# Reshaping a minibinder for a glycosyltransferase 28 domain

Our target is a glycosyltransferase 28 domain from Bacteroidales.

Target sequence: MDRIKLFVPLGTQKFPFGRIITALNLLVDQGKYQADEIVMQSALYPVKPKFTHFGLIPHEDFDCYMQEAEVVVTHSGVNSIISCMEMGKPLVVCPRLHEYNEHVDNHQMEIATLMRDKYDVLICTDMKDLPELIEKAKTHKYKPWVSHREELLEAIRELIV

Starting minibinder: SMKENFDKAWKLVIELEPNMLTDRTFALKDRADATDERFLNGEITEEESDAEVKQILEELLEAL

A model of the two together, with the target as the first chain:
Amino acid sequence: MDRIKLFVPLGTQKFPFGRIITALNLLVDQGKYQADEIVMQSALYPVKPKFTHFGLIPHEDFDCYMQEAEVVVTHSGVNSIISCMEMGKPLVVCPRLHEYNEHVDNHQMEIATLMRDKYDVLICTDMKDLPELIEKAKTHKYKPWVSHREELLEAIRELIV
Amino acid sequence: SMKENFDKAWKLVIELEPNMLTDRTFALKDRADATDERFLNGEITEEESDAEVKQILEELLEAL
Repeated sequence: MDRIKLFVPLGTQKFPFGRIITALNLLVDQGKYQADEIVMQSALYPVKPKFTHFGLIPHEDFDCYMQEAEVVVTHSGVNSIISCMEMGKPLVVCPRLHEYNEHVDNHQMEIATLMRDKYDVLICTDMKDLPELIEKAKTHKYKPWVSHREELLEAIRELIV
Repeated sequence: SMKENFDKAWKLVIELEPNMLTDRTFALKDRADATDERFLNGEITEEESDAEVKQILEELLEAL
């Protein structure tokens, strides 16, 4: 497998995320990335990507892209974020926003804000900042993810009483 | 109140297991908020609200 620079998994939601495609197309137009150096996965493509893209990616290939990519650029899907953090991958989180019809609500912005404030994860809400944030992600250190599931369950059981 | 306990539980999900901020758990939060709104608007009693929110909190525990 050729080494890729950017992996962009956007989940399986059937909502458009054209802003990020347009931003990445610009990077290809400017020669900052070659078309085969970016791999995106999305359910919808409202803008035609000038780079490698798929609707669905088999698990094995998804894992390979995640491991090989220099930087992961993703939406505020908690599974995508946590997977990247567990692997220590350079990461930029681009929350889907309701005002752009990218999601039914702004819960992705809530998740992004939480991950920024609690774990120092880089977030991108304005796509013109994306090129700078991709470069910053290469050296940026976020805090490690640690699960506290059993502690959570015990505390909630006490609240039910 | 059970709404106060649900809000404490939700804060703990955020603090301890943000990976559980899923469509399912957000739907439970939205339901708890809607029940509380009905209580605050006088549409149901505090006892009715507490019973509904307790059930929602039990569903949250099962979802985690």

Every structure and outcome here comes from computed predictions, not from measurements.

## The binder's outer helices

We begin with three binder mutations together, L21→F/E58→Y/L61→W. L21, in the loop after helix 1, touches target I111. In helix 3, E58 lies against target I160, and L61 meets target L153, I156, R157 and I160.

This variant's predicted grip is looser than before, so we keep the starting design. The new side chains retain those contacts, while F21 adds target L114 and W61 hydrogen-bonds to the backbone of target L153. The aromatic rings may be too bulky, but we cannot blame any one of them.

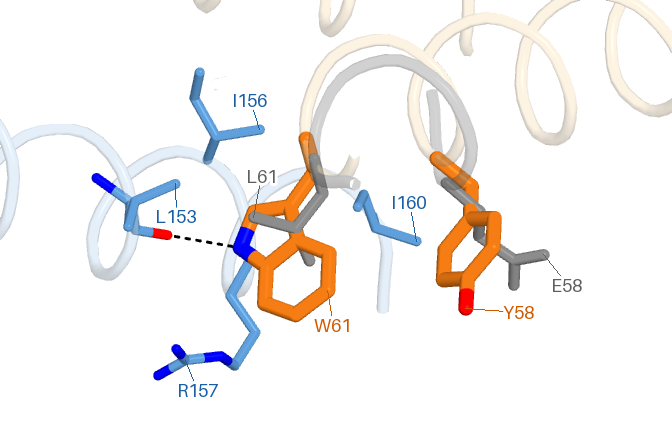
L61→W and E58→Y beside target L153, I156, R157 and I160, with old side chains gray, new ones orange and target residues blue. These views use one predicted model apiece and draw its polar contacts as dashes; the text goes by what most predictions agree on, which may be fewer bonds.

Next comes E15→L in helix 1, where the glutamate's backbone hydrogen-bonds to target K118. Binding after this mutation is predicted to be weaker. The backbone bond survives and nearby binder residues even gain contacts, so perhaps what goes missing is the attraction between glutamate and that lysine.

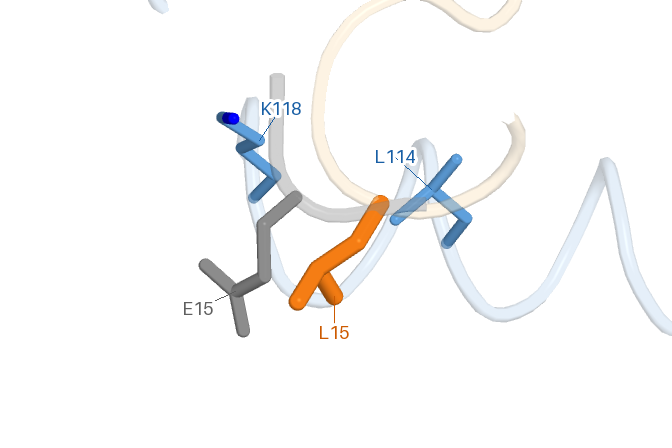
E15→L with target L114 and K118.

One position along, L16→A shortens a side chain that rests against target H148, E151 and L152. The computed effect on binding, judged against the best design so far, is a reduction. Alanine only grazes target V146, H148 and L152, and binder L57 loses target I156. A methyl group probably cannot cover the surface that leucine does.

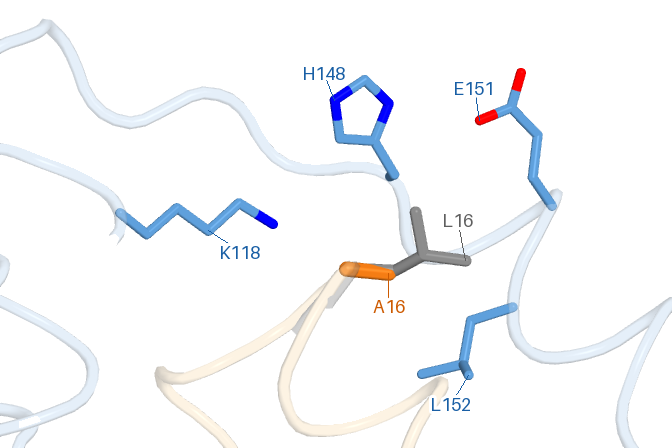
L16→A with target K118, H148, E151 and L152.

Over in helix 3, L57→Y replaces a leucine touching target I156, L159 and I160. With this mutation, the binder is expected to hold on about as strongly, and we keep leucine. Tyrosine hydrogen-bonds to the backbone of target I156 but lets go of L159. Contacts elsewhere also come and go, and the changes may simply cancel.

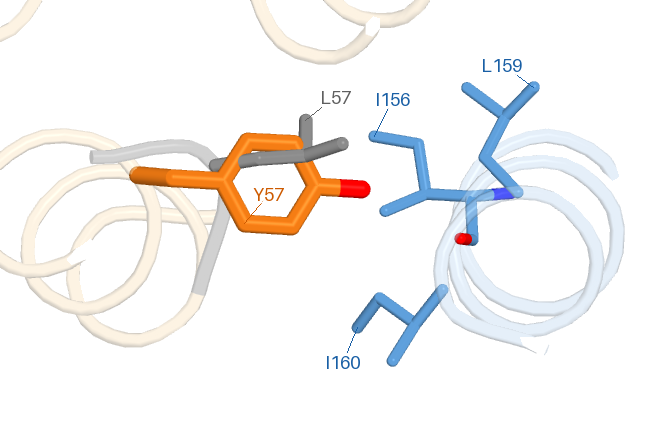
L57→Y with target I156, L159 and I160.

## The binder's loop and third helix

Now consider N19→P in the loop, where asparagine touches target I82 and W145. The modelled grip is hardly tighter or looser than before, so asparagine stays. Proline keeps both partners and adds target M115. Its compact ring apparently fits here without offering an advantage.

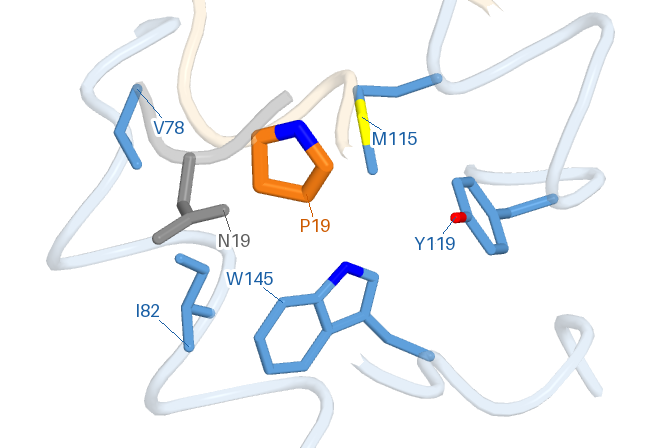
N19→P with target V78, I82, M115, Y119 and W145.

L61→M returns us to the leucine beside target L153, I156, R157 and I160. Predicted binding is about the same, and the mutation is not kept. Methionine reaches the same residues, as we might expect from a flexible, nonpolar side chain of similar size.

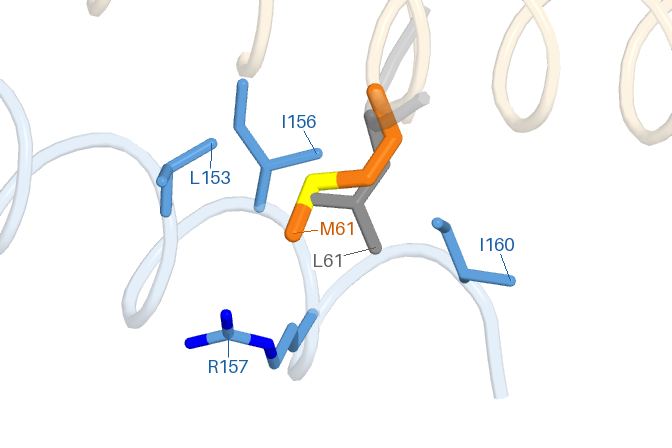
L61→M with target L153, I156, R157 and I160.

What about N19→Y, which puts an aromatic ring where asparagine meets target I82 and W145? The predicted effect is a reduction in binding. Tyrosine adds target V78 and a hydrogen bond to target S147, but binder E17 loses its own bond to that serine. The larger residue may be disrupting a useful arrangement in the loop.

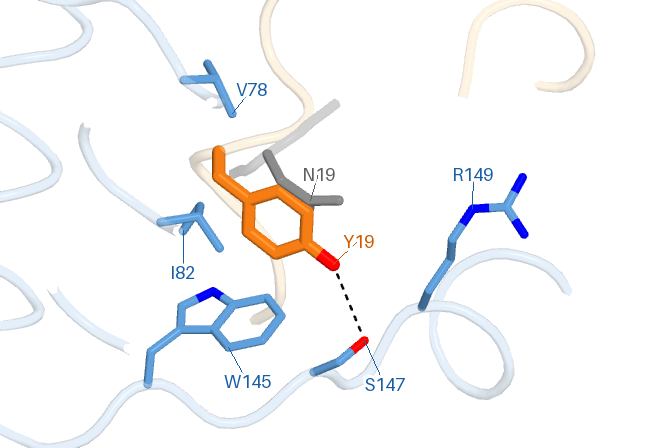
N19→Y with target V78, I82, W145, S147 and R149.

K54→R changes a helix 3 lysine that only brushes target I160 and V161. Mutated this way, the binder is expected to bind about as strongly, so lysine remains. Arginine does hydrogen-bond to the backbone of V161, but at the very end of the target chain, competition from water may leave that bond worth little.

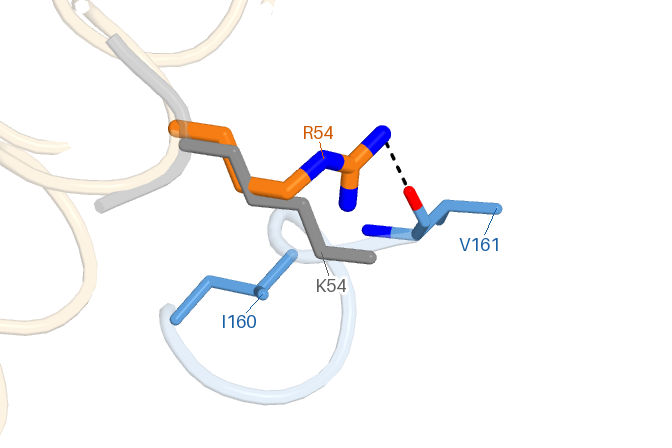
K54→R with target I160 and V161.

The next round combines L16→F/E17→Q/L57→H. L16 touches target H148, E151 and L152, and L57 touches target I156, L159 and I160. In the loop, E17 lies along target S147, H148, R149 and L152, hydrogen-bonding to S147 and to the backbone of H148 and R149.

The predicted grip is far looser. The binder cannot be placed reliably on the target, so we have no new contacts to read. Disturbing several interface positions at once may be too much, and their individual costs are unknown.

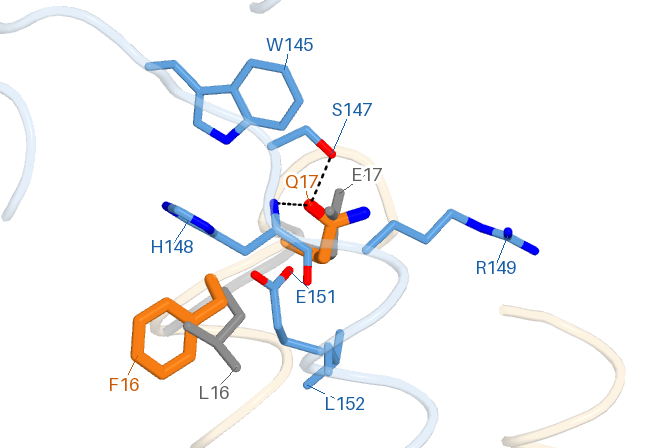
E17→Q and L16→F with target W145, S147, H148, R149, E151 and L152.

Still on the starting design, L61→Q puts a polar amide where leucine meets target L153, I156, R157 and I160. Binding after this mutation is predicted to be stronger, making this the best design so far.

Glutamine retains only target I156 and I160, and binder L57 loses its contact with I156, so the contacts do not explain the gain. Perhaps the site is partly exposed and suits a side chain with a nonpolar stem and a tip that can face water. We carry Q61 forward.

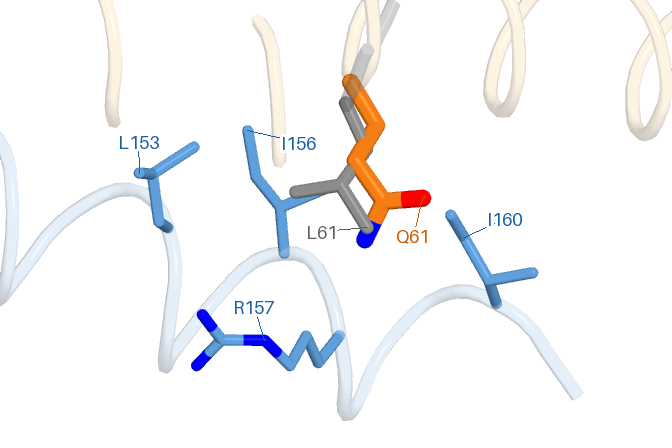
L61→Q with target L153, I156, R157 and I160.

## Around the loop and target I111

On that background comes L12→V/E17→K/L21→F. L12, in helix 1, skims target L152, A155 and L159. E17 hydrogen-bonds to the target's S147–R149 stretch, and L21 touches target I111.

The computed effect is a large reduction in binding, with no dependable model of the complex. Lysine cannot accept hydrogen bonds as glutamate does, and it would bring positive charge near target R149. That makes it a suspect, though this round does not isolate it.

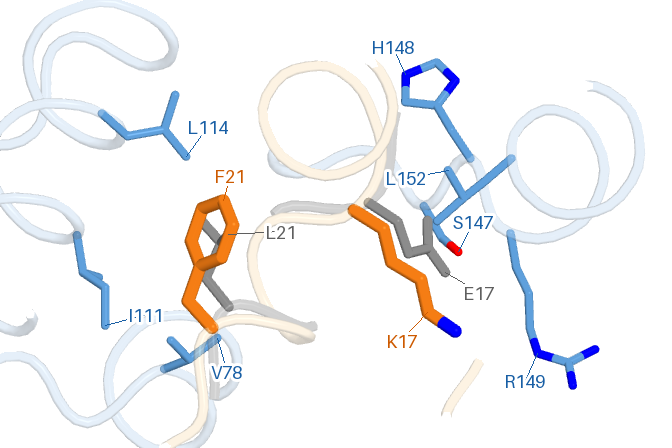
E17→K and L21→F with target V78, I111, L114, S147, H148, R149 and L152.

Now take I14→Y/L21→W/D23→L. I14 in helix 1 rests on target L114, L21 rests on target I111, and D23 in helix 2 lightly contacts target Q13 and H103. With these mutations, the binder is expected to bind far less strongly.

Y14 trades target L114 for a hydrogen bond to E110, W21 touches target E110 and I111, and L23 finds no lasting partner. Meanwhile, binder P18 loses target Y119 and binder F26 loses target I111. The larger rings may be pushing their neighbors out of place.

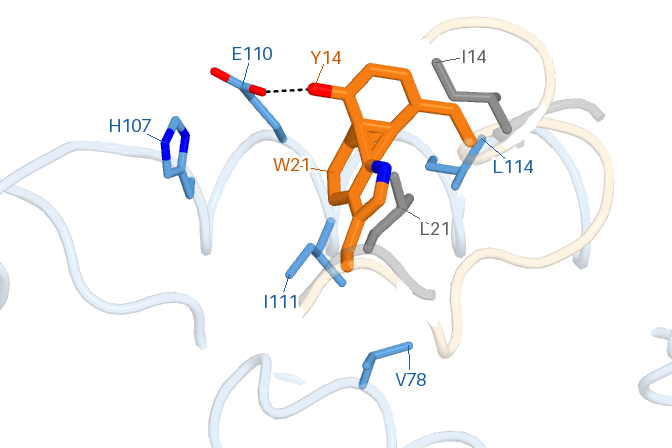
L21→W and I14→Y with target V78, H107, E110, I111 and L114.

N19→P comes up again, now alongside Q61, with asparagine still touching target I82 and W145. This time the modelled grip is looser. Proline keeps both contacts, though without reaching target M115 as it does in the starting design. The cause is unclear, but a mutation's predicted effect can evidently depend on its background.

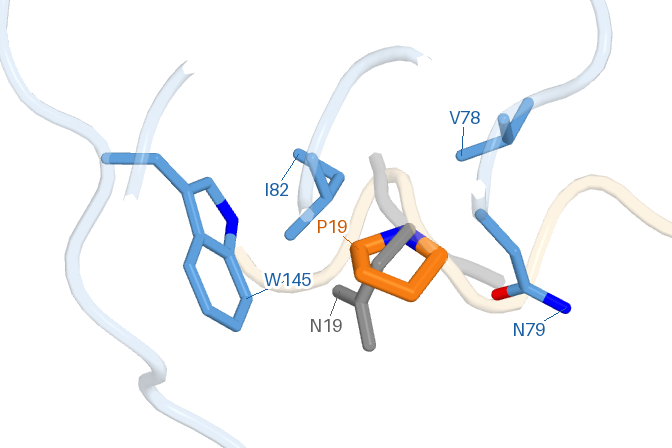
N19→P with target V78, N79, I82 and W145.

L21→K changes only the loop leucine that sits against target I111. Predicted binding is far weaker. Lysine leaves I111 and hydrogen-bonds to target H107, while binder I14 loses target L114, P18 loses target Y119, and L16 loses a backbone bond to target H148. A charge probably sits poorly on this nonpolar patch and unsettles the surrounding segment.

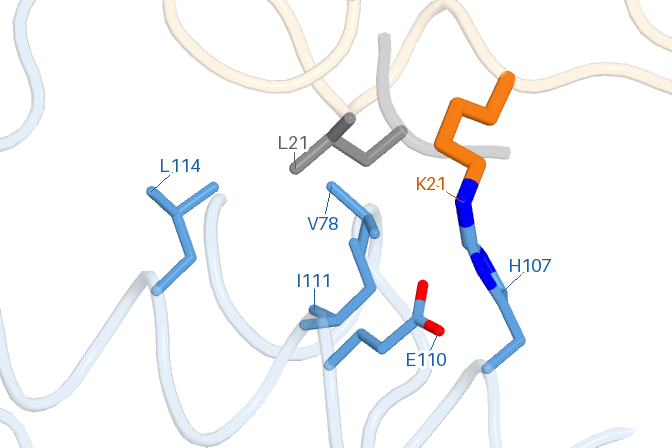
L21→K with target V78, H107, E110, I111 and L114.

Then we have K8→H/N19→Q/D30→S. K8 in helix 1 touches target L159, and N19 touches target I82 and W145. D30 in helix 2 hydrogen-bonds to target H107 but sits near the like-charged target D105.

The predicted effect is a large reduction in binding. H8 keeps its partner, Q19 loses target I82, and S30 makes no stable contact. The lost interactions may outweigh any relief from charge repulsion, although we cannot separate the mutations.

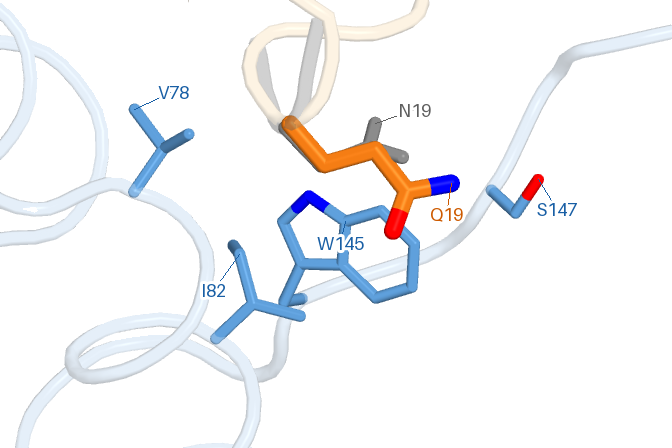
N19→Q with target V78, I82, W145 and S147.

## The target's C-terminal helix and nearby surfaces

L57→M changes a helix 3 leucine that now touches target L159 and I160. With methionine, the binder is expected to bind about as strongly, so we keep leucine. The partners are unchanged, which suggests that either nonpolar side chain can cover this spot.

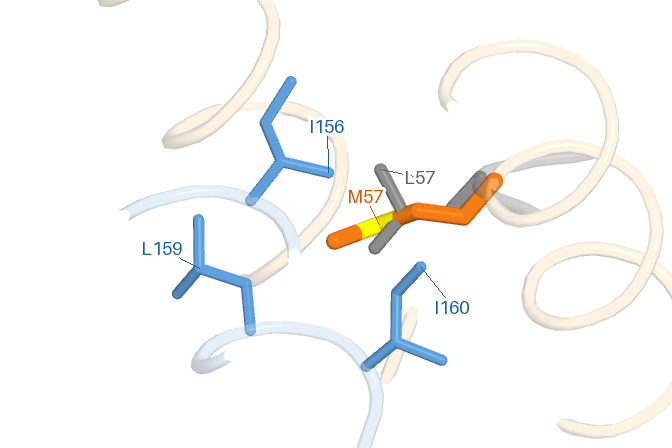
L57→M with target I156, L159 and I160.

E17→N shortens and neutralizes the loop residue that hydrogen-bonds to target S147 and the backbone of H148 and R149. This variant's predicted grip is tighter, and N17 joins Q61 in the best design so far.

Asparagine preserves those hydrogen bonds and lies against target H148, R149 and L152, although binder L16 loses its backbone bond to H148. A negative charge therefore seems unnecessary here. A neutral amide may make the same bonds while paying less to shed water.

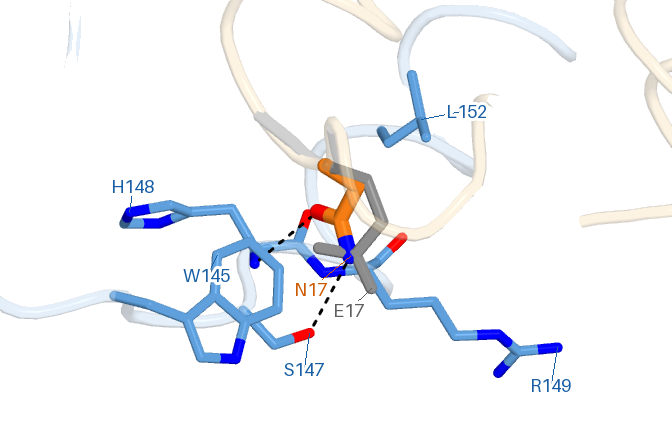
E17→N with target W145, S147, H148, R149 and L152.

## The binder's first and second helices

E4→M alters a helix 1 residue with no persistent target contact. Computed binding is about the same, and glutamate stays. A hydrogen bond appears elsewhere, between binder D23 and target Q13, but methionine itself finds no partner, probably because it is too far from the interface.

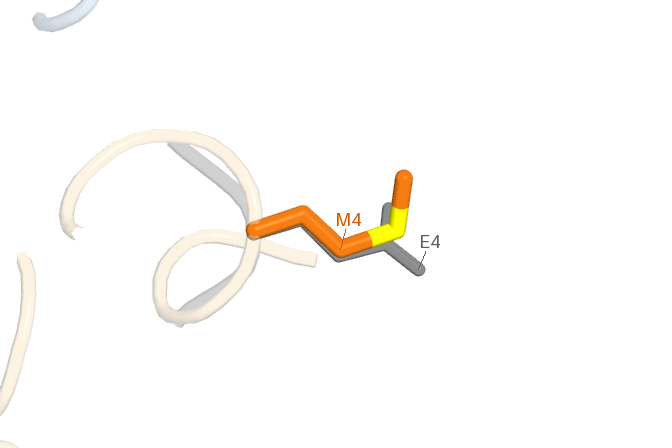
E4→M, with no target residue close enough to be drawn.

Now consider L12→A/I14→K/L40→K. L12 grazes target L152, A155 and L159, I14 touches target L114, and L40 in helix 2 has no regular contact with the target. The predicted effect on binding is an improvement, and all three mutations are kept.

A12 just brushes target L152, K14 still lies against target L114, and K40 remains unengaged. Elsewhere, binder P18 gains target M115 and binder L64 gains target I156. Lysine's carbon stem may stand in for isoleucine while the binder settles a little differently, but no single mutation can take the credit.

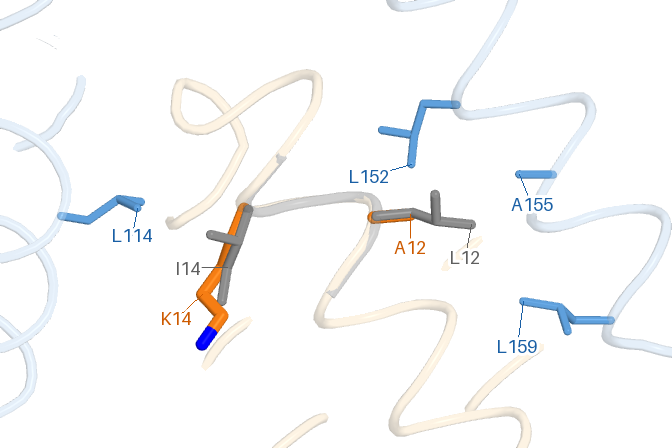
I14→K and L12→A with target L114, L152, A155 and L159.

## The whole interface

The best design overall carries L12→A/I14→K/E17→N/L40→K/L61→Q. Its interface is modelled with confidence, and its predicted binding is far better than the starting design's.

Final sequence: SMKENFDKAWKAVKELNPNMLTDRTFALKDRADATDERFKNGEITEEESDAEVKQILEELQEAL

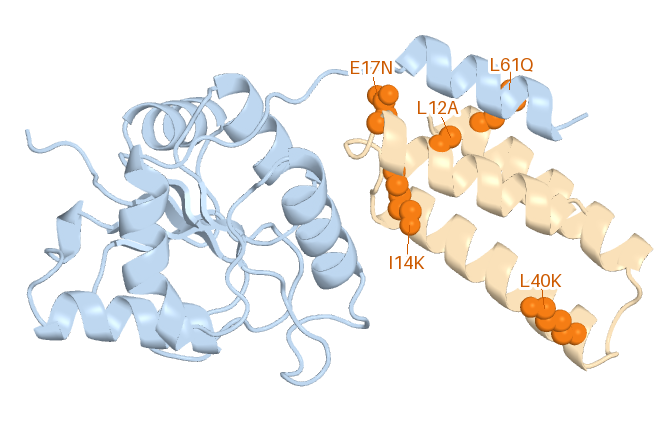
The final complex, with the target pale blue, the binder pale orange and side chains that differ from the start as orange spheres.

So what does this target want? In the binder's loop, the predictions favor a short, neutral hydrogen-bonding residue, N17, against target S147–R149. They favor compact N19 beside target I82 and W145, and nonpolar L21 on target I111. Binder P18 and F26, both untested, extend this surface to target M115, Y119 and H107.

In helix 1, they favor leucine over alanine at 16, against target H148, E151 and L152, and glutamate over leucine at 15, near target K118. A12 and K14 are supported only as a set with K40. In helix 3, leucine or methionine suits position 57 against target L159 and I160, with tyrosine also tolerated in the starting design. Polar glutamine is preferred at 61, beside target I156 and I160.

The predictions argue against lysine at binder position 21, tyrosine at 19, and proline at 19 once Q61 is present. They also disfavor every tested combination that adds aromatic bulk at the interface. Extra contacts alone are a poor guide here, since a new one often comes at a neighbor's expense.